# Tuning a nanobody against a DUF6265 protein

The target is a DUF6265 domain-containing protein from Bacteroidota.

Target sequence: MMKSRIPLAMLVWATACSAPTPPPRTDPAPELPAVADPLALHRGLLGDWVDRSSPRFTCFEHWSAQGDSMLNGFGYVLAKNDTVFVENLRIEAINGAVVYSARINSQNGGQWVPFTALPGGPDSLVYENPGHDFPQCITYVRDSTGGWEVTTTGNENGTERLERFHFVRL

Starting nanobody, numbered sequentially along the chain: QVQLVESGGGLVQAGGSLRLSCAASGIISKRYIMAWYRQDPGKQRALVARIYFGDNTKYDDSVKGRFTISRDNAKNTVHLQMNSLKPEDTAVYYCNADSLFADEEYWGQGTQVTVSS

Folding the sequences together gives this model.
């Protein structure tokens, strides 16, 4: 008797993420080149971003490219006259999937926590890990100013939680 | 709604130890910044110790090396181990929970610590 495996289709049905659809463009986009760039949809994140919308914290997120197959990111939060949060980030193309990974030094044993990119477009980036404690879903939705509305969502110990960030280019 | 309840205060002689506990009635997760503050009569509350959701800590200079903040997320509790207590440590101590990114902040009712010489 042996090992049963949960089919991937059953895990897809348990997807914890949904993101708002951005407004449609008014003019048609140019057709993309035939040569695929597996990270093309995610390169809108490149650059330096700041959220100053809260009087209680300032959040920074920085993304740079490392070759054609990886984006490196770094996030931190200033509050209470201190650096209260630091996170390393990366986005990689792995075996036909795109994986967004996060690492916080004193959490999860210092391990990278992966989130699988869901299908979408350059203005609505959705990353999920239904097995993580929080978040299970990270979204980046382009706003009307060219910035990003970022949410982290999930169920933490029976409580639904949402965190929201309003990034503008630095 | 989260409610915070402090316990473990009381009267102790100088050089002694106390362990303050803060229990939450709702879910306190690693996404909260937890802290202990003190208040002297007629003064504003002052930070004693803080533990961030990355588990790094910050202490007031007067308590460094004597006090230790810790959290147990599974039990929804935060603790302040207070060693080598001095009479100037006498104050009401308050637990604070701050879900910074969800814009939620909670305070306990306070617990009295009295250190006699």
């Amino acid at each position: 008797m042996m090992k049963s495996r949960i089919p991937l289709a059953m895990l897809v049905w348990a997807t914890a993420c949904s993101a708002p659809t951005p407004p449609p463009r008014t003019d048609p986009a140019p057709e993309l080149p035939a040569v695929a760039d597996p990270l093309a949809l995610h390169r809108g994140l490149l650059g330096d971003w700041v959220d100053r919308s809260s009087p209680r914290f300032t959040c920074f997120e920085h993304w740079s490219a490392q070759g054609d197959s990886m984006l490196n990111g770094f996030g931190y939060v200033l509050a209470k006259n201190d650096t209260v949060f630091v996170e390393n980030l990366r986005i990689e193309a792995i075996n036909g999937a795109v994986v967004y990974s996060a690492r916080i030094n004193s959490q999860n044993g210092g391990q990278w926590v992966p989130f699988t990119a869901l299908p979408g477009g350059p203005d609505s980036l959705v990353y999920e890990n239904p097995g993580h404690d929080f978040p299970q879903c990270i979204t980046y939705v382009r706003d009307s100013t060219g910035g990003w509305e970022v949410t982290t969502t999930g169920n933490e110990n029976g409580t639904e939680r949402l965190e929201r960030f309003h990034f503008v280019r630095l | 709604q989260v409610q915070l309840v402090e316990s473990g205060g009381g009267l102790v002689q100088a050089g002694g130890s106390l362990r303050l506990s803060c229990a939450a009635s709702g879910i306190i997760s690693k996404r909260y910044i937890m802290a202990w503050y003190r208040q002297d009569p007629g003064k504003q509350r002052a930070l004693v110790a803080r533990i961030y959701f990355g588990d790094n800590t910050k202490y007031d200079d007067s308590v460094k090396g004597r006090f230790t903040i810790s959290r147990d997320n599974a039990k929804n509790t935060v603790h302040l181990q207070m060693n080598s207590l001095k009479p100037e440590d006498t104050a009401v101590y308050y637990c604070n929970a701050d879900s910074l990114f969800a814009d939620e902040e909670y305070w306990g009712q306070g617990t009295q610590v009295t250190v006699s010489s």

All structures here are computer models, and the binding outcomes are predictions drawn from them, not measurements.

## Mutant 1

The first mutant swaps the binder's Leu100 to Trp and Phe101 to Tyr, both in CDR3. Predicted binding is much weaker than for the starting design.

Originally, Leu100 rests against the target's Arg56, Phe57 and Ala79, while Phe101 nestles among its Phe57, Val77, Glu163 and Phe165. The mutant has no reliably modeled position on the target, so its contacts are unknown. This largely hydrophobic patch may lack room for a bulky indole, an extra hydroxyl, or both.

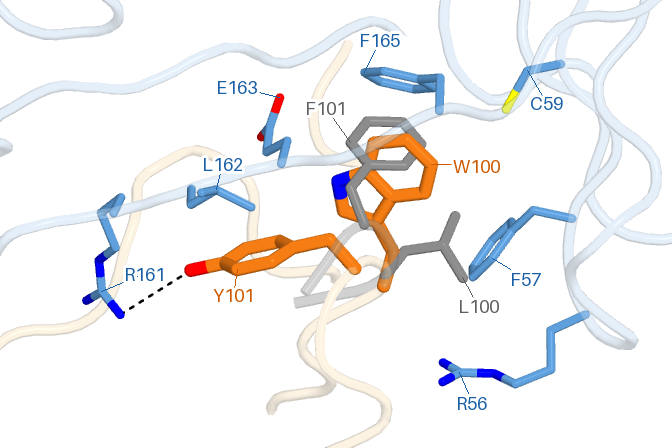
Leu100 to Trp and Phe101 to Tyr near the target's Arg56, Phe57, Glu163 and Phe165, with old side chains in gray, new ones in orange and target residues in blue. Throughout, dashed lines are the polar contacts of just the one model drawn; the text counts only contacts that most of the models share.

## Mutant 2

Three CDR3 swaps come together: Ser99 to Gly, Leu100 to Ile and Phe101 to Ile. Expected affinity is essentially unchanged, and the starting design remains the current lead.

Gly99 gives up serine's hydrogen bond to the target's Arg161. Ile100 keeps only the target's Arg56 as a partner, while Ile101 still meets its Phe57, Glu163 and Phe165. In CDR1, Ser29 and Arg31 gain packing against the target, which may offset the losses. Position 101 apparently does not need an aromatic ring.

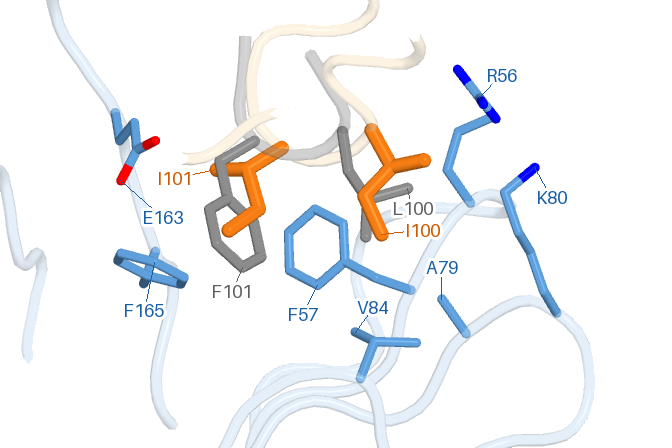
Leu100 to Ile and Phe101 to Ile, with the target's Arg56, Phe57, Ala79, Glu163 and Phe165.

## Mutant 3

Swapping Gly54 to Asn in CDR2 and Asp103 to Gln in CDR3 is expected to reduce affinity.

Position 54 keeps its backbone hydrogen bond to the target's Ser106. Neutral Gln103, however, only grazes the target's Ser54 and Arg56, whereas aspartate forms a salt bridge with that arginine. The binder's Ile27 also loses touch with the target's Asn157. The missing charge pair is a plausible cause, though Asn54 may contribute.

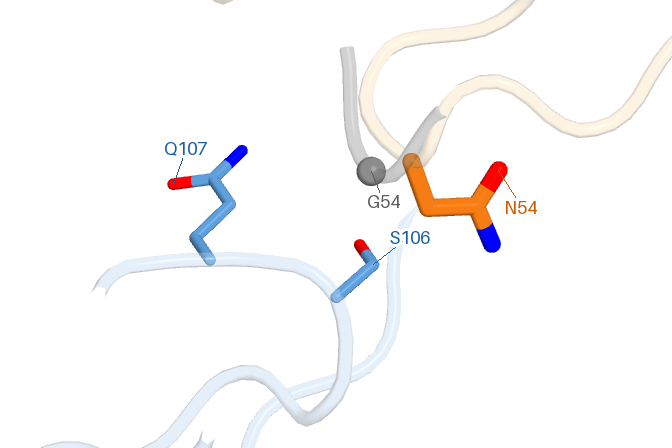
Gly54 to Asn beside the target's Ser106 and Gln107.

## Mutant 4

Here Arg50 goes to Tyr in CDR2 and Asp98 to Ile in CDR3. The predicted result is a large drop in affinity.

In the current lead, Asp98 forms salt bridges with the target's Arg56 and Lys80, and Arg50 leans on that lysine despite their like charges. The mutant yields no dependable complex to inspect. Isoleucine cannot balance those positive target side chains, which likely matters, but its effect cannot be separated from the tyrosine's.

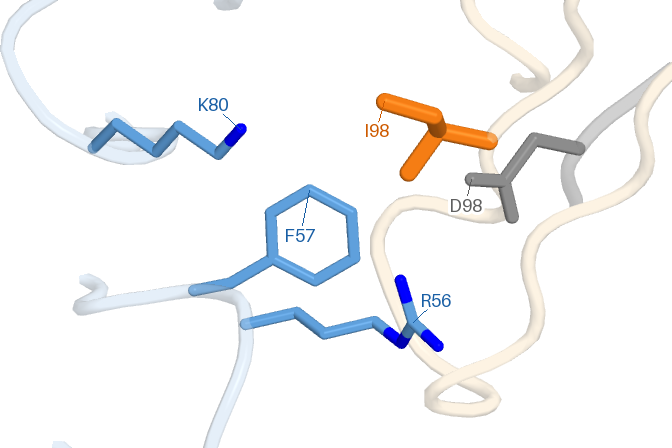
Asp98 to Ile with the target's Arg56, Phe57 and Lys80.

## Mutant 5

Two CDR2 swaps, Arg50 to Pro and Phe53 to Ile, give stronger predicted binding. This mutant becomes the current lead.

Pro50 has no lasting contact with the target, so both the packing and the like-charge encounter with its Lys80 disappear. Ile53 lies against the target's Phe85, as phenylalanine does, but trades a backbone hydrogen bond to the target's Gln107 for a backbone-to-backbone bond with Val84. A smaller, beta-branched residue may help CDR2 settle along that target strand.

Elsewhere, the binder's Glu105 gains a salt bridge to the target's Arg56, and Ser29 and Arg31 add packing. Either swap could be behind the gain.

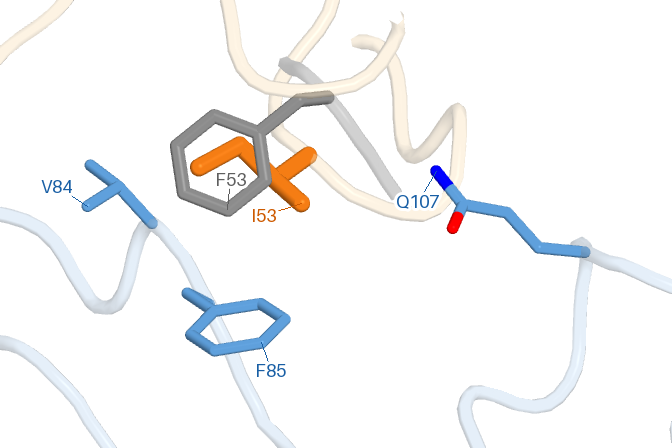
Phe53 to Ile alongside the target's Val84, Phe85 and Gln107.

## Mutant 6

With Tyr52 swapped to Trp in CDR2 and Glu105 to Trp in CDR3, predicted binding is far weaker than for the current lead.

Tyr52 touches the target's Asp82 and Val84 and hydrogen bonds to the aspartate. Trp52 keeps only Val84, bonding to its backbone, and neighboring Ile53 loses its own backbone bond there. Trp105 still contacts the target's Arg56 but cannot form a salt bridge. The larger ring at 52 may disturb CDR2's fit, with the lost charge pair adding to the cost.

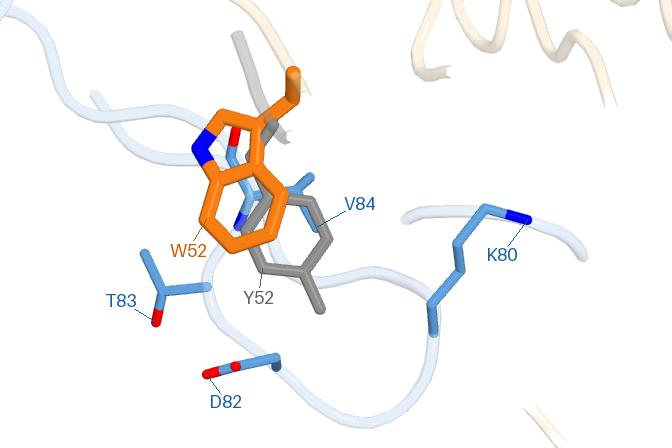
Tyr52 to Trp next to the target's Lys80, Asp82, Thr83 and Val84.

## Mutant 7

This mutant returns Pro50 to Arg and swaps Ser99 to Gly and Leu100 to Ile. The combination is expected to enhance affinity, and it takes over as the current lead, with Ile53 carried along.

Arg50 is back against the target's Lys80. Gly99 makes no steady contact where serine merely brushes the target's Arg56, and Ile100 keeps that arginine but lets go of Phe57. The binder also loses Glu105's salt bridge and Arg31's packing on the target's Glu163.

The gains appear in CDR2: Tyr52 reaches the target's Lys80, Ile53 packs against its Val84, and Gly54 pairs with that valine's backbone. Perhaps the whole nanobody seats better. Evidently, the predicted improvement does not require removing Arg50's charge.

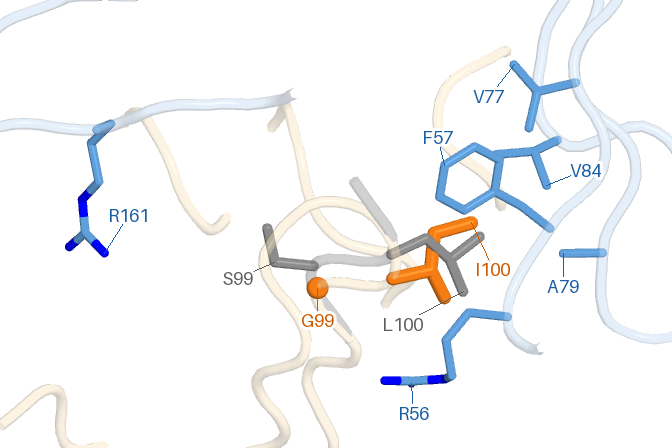
Ser99 to Gly and Leu100 to Ile, with the target's Arg56, Phe57, Ala79 and Arg161.

## Mutant 8

Next come Tyr32 to His in CDR1, with Tyr52 to His and Ile53 to Met in CDR2. Expected affinity falls sharply.

Position 32 only skims the target's Arg161 either way. His52 gives up tyrosine's packing on the target's Lys80, Asp82 and Val84, along with the hydrogen bond to Asp82. Met53 leaves the target's Val84 and Phe85 for Gln107, losing the backbone pairing. Arg50 shifts from the target's Lys80 to a salt bridge with Asp82, which seems poor compensation for CDR2's loosened hold on the strand.

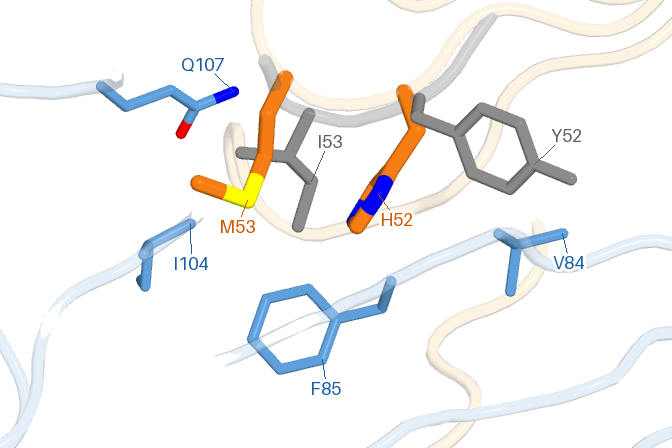
Tyr52 to His and Ile53 to Met near the target's Val84, Phe85, Ile104 and Gln107, with the old binder overlaid on the new pose.

## Mutant 9

Changing Ile27 to Pro in CDR1 and Asn56 to Thr in CDR2 weakens predicted binding.

In the current lead, Ile27 sits against the target's Asp133, Phe134 and Glu156, with a backbone hydrogen bond to the glutamate. Pro27 instead meets the target's Thr159 and Arg161. Thr56 loses asparagine's hydrogen bond to the backbone of the target's Thr83, and CDR2's recent gains at Lys80 and Val84 vanish. New contacts from the binder's Lys30 and Arg31 apparently do not make up the difference.

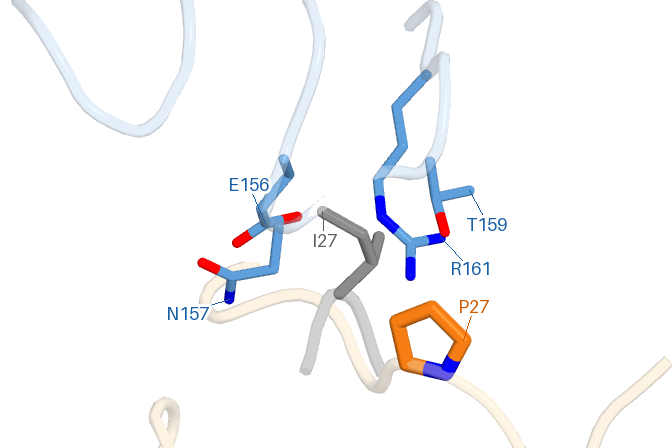
Ile27 to Pro with the target's Glu156, Asn157, Thr159 and Arg161, showing the old binder superimposed on the new pose.

## Mutant 10

Ile53 goes to Leu and Asp103 to Tyr, a pairing expected to reduce affinity.

Leu53 preserves isoleucine's contacts with the target's Val84 and Phe85 and adds a backbone hydrogen bond to Ser106. Tyr103 hydrogen bonds to the target's Ser54 and lies against Arg56, but the salt bridge is gone. So is the one between the binder's Glu104 and the target's Arg161, although the binder's Lys58 gains one with Asp82. As in mutant 3, lost charge pairing in CDR3 is the likelier explanation.

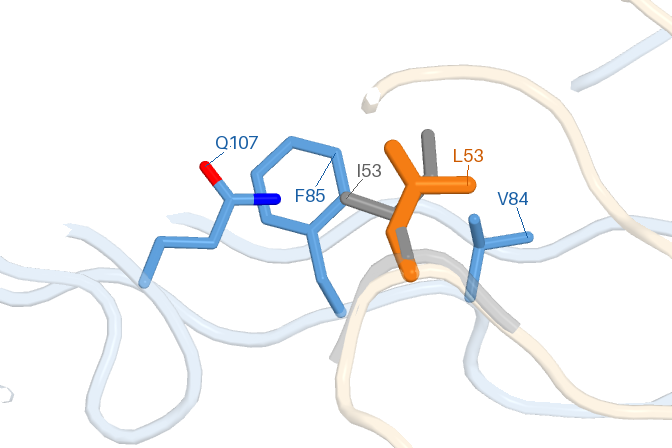
Ile53 to Leu beside the target's Val84, Phe85 and Gln107.

## Mutant 11

The swaps are Asp55 to Glu in CDR2, plus Ile100 to Met and Asp103 to Glu in CDR3. Predicted binding is much weaker.

Glu55 touches the target's Ser106 just as aspartate does. Met100 moves off the target's Arg56 toward Phe57 and Val84, and Glu103 has no stable partner despite retaining its charge. The binder's Ile33 and Arg50 both lose the target's Lys80, while Arg31 and Tyr32 gain contacts elsewhere. Even conservative swaps can upset an interface, and side-chain length may matter here as well as charge.

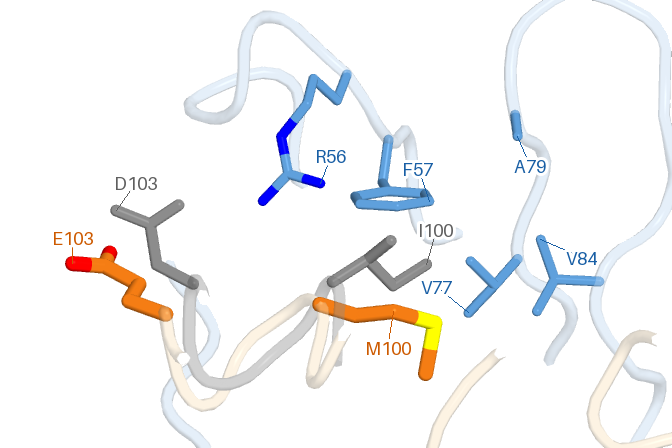
Ile100 to Met and Asp103 to Glu, with the target's Arg56, Phe57, Ala79 and Val84.

## Mutant 12

Swapping Ser29 to Phe in CDR1 and Phe101 to Ile in CDR3 is expected to enhance affinity. Both carry forward into the new current lead.

Neither residue at 29 holds a steady contact with the target, but the adjacent Ile28 now packs against the target's Phe134, Glu156 and Arg161. Ile101 loses the target's Val77 and keeps Phe57, Phe85, Glu163 and Phe165. Phe29 may act indirectly by reshaping CDR1 while isoleucine adequately fills the hydrophobic patch, though neither swap is tested alone.

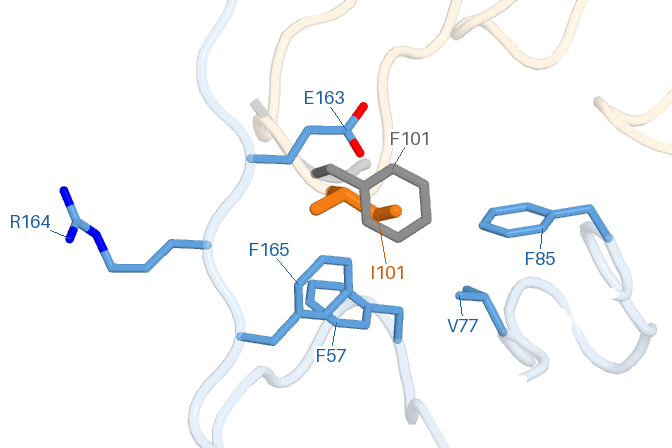
Phe101 to Ile among the target's Phe57, Val77, Phe85, Glu163 and Phe165.

## Mutant 13

This one takes Ile27 to His and Ile100 to Lys. Modeled affinity drops steeply against the current lead.

Ile27 by now has only a glancing contact with the target's Thr159, while Ile100 rests on its Arg56 and Ala79. No trustworthy pose emerges for the mutant. A lysine near the target's Arg56 and Lys80 could be repelled, although His27 may also play a part.

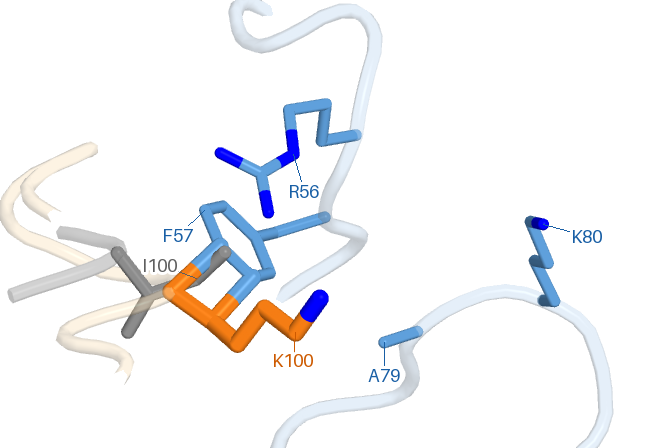
Ile100 to Lys near the target's Arg56, Phe57, Ala79 and Lys80.

## Mutant 14

Replacing Arg50 with Asn and Asp98 with Ala is expected to reduce affinity greatly.

Asn50 falls out of contact, and Ala98 hardly reaches the target's Arg56, leaving neither of aspartate's salt bridges. The binder's Ile33, Gly99 and Ile100 also lose contacts, while Ile33 finds the target's Phe57 and Lys58 pairs with its Asp82. Since mutant 5 does well without Arg50, losing Asp98 is the more probable cause, here and in mutant 4.

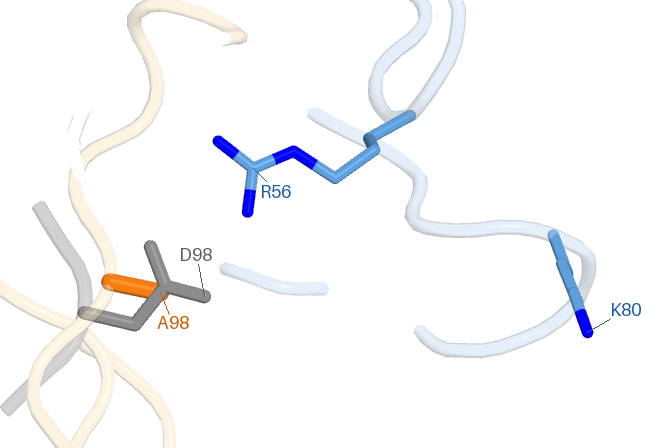
Asp98 to Ala with the target's Arg56 and Lys80.

## Mutant 15

With Ile27 swapped to Val and Tyr52 to Arg, predicted binding is far weaker.

Val27 loses isoleucine's faint touch on the target's Thr159. Arg52 retains tyrosine's packing against the target's Asp82 and Val84, adding a salt bridge to Asp82 and a hydrogen bond to Thr83's backbone. Arg50 also pairs with that aspartate, and Gly54 bonds to the target's Ser106.

Yet Ile53's packing and Gly54's backbone bond at the target's Val84 disappear, as does Lys30's packing on Phe134. The contacts do not fully explain so large a drop, but close fit along the strand may be worth more than extra salt bridges.

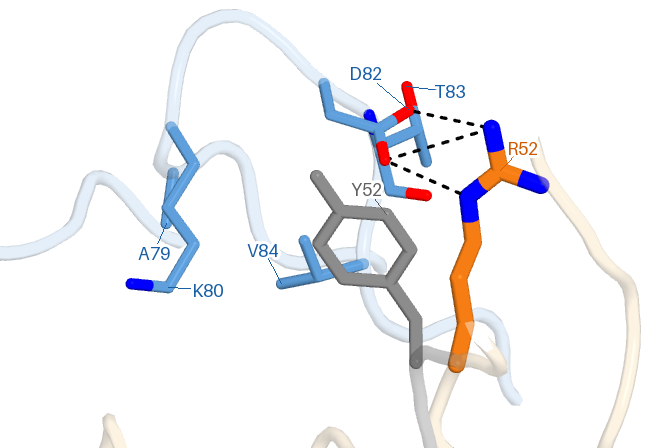
Tyr52 to Arg beside the target's Lys80, Asp82, Thr83 and Val84.

## The final design

Mutant 12 is the best overall, with a confidently modeled interface and much stronger predicted binding than the start. It carries Ser29 to Phe, Phe53 to Ile, Ser99 to Gly, Leu100 to Ile and Phe101 to Ile.

Final sequence: QVQLVESGGGLVQAGGSLRLSCAASGIIFKRYIMAWYRQDPGKQRALVARIYIGDNTKYDDSVKGRFTISRDNAKNTVHLQMNSLKPEDTAVYYCNADGIIADEEYWGQGTQVTVSS

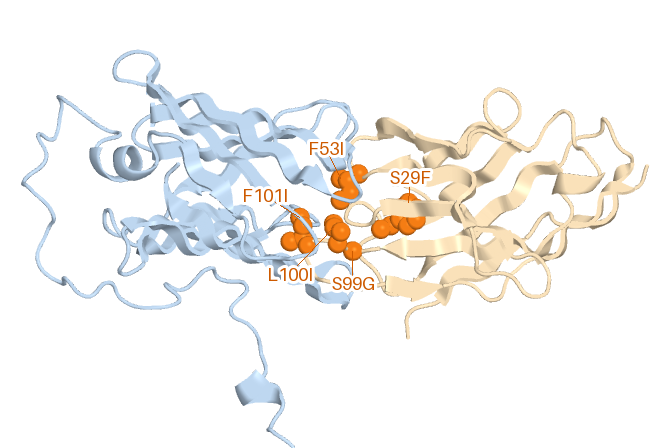
The whole final complex, with the target in pale blue, the binder in pale orange and side chains that differ from the start as orange spheres.

## What this target wants

In CDR3, the predictions favor short acidic side chains facing the target's positive ones: Asp98 for Arg56 and Lys80, and Asp103 for Arg56. The binder's Glu104 adds a salt bridge to the target's Arg161. Between the aspartates, Gly99 and branched hydrophobic residues at 100 and 101 fare well, with Ile101 covering the target's Phe57, Phe85 and Phe165.

In CDR2, they favor a close fit along the target's strand from Asp82 to Phe85. Tyr52 supplies ring packing, Ile53 and Gly54 pair with the backbone of the target's Val84, and Asn56 bonds to that of Thr83. In CDR1, Ile28 packs against the target's Phe134 and Arg161, while Lys30 and Arg31 offer positive charges to its Asp133 and Glu163.

The predictions argue against replacing Asp98, Asp103 or Tyr52, and against Trp, Met or Lys at 100. Mutants that alter Ile27 also lose ground, though its slight final contact does not explain why. Because every mutant combines swaps, these preferences are inferences from recurring patterns.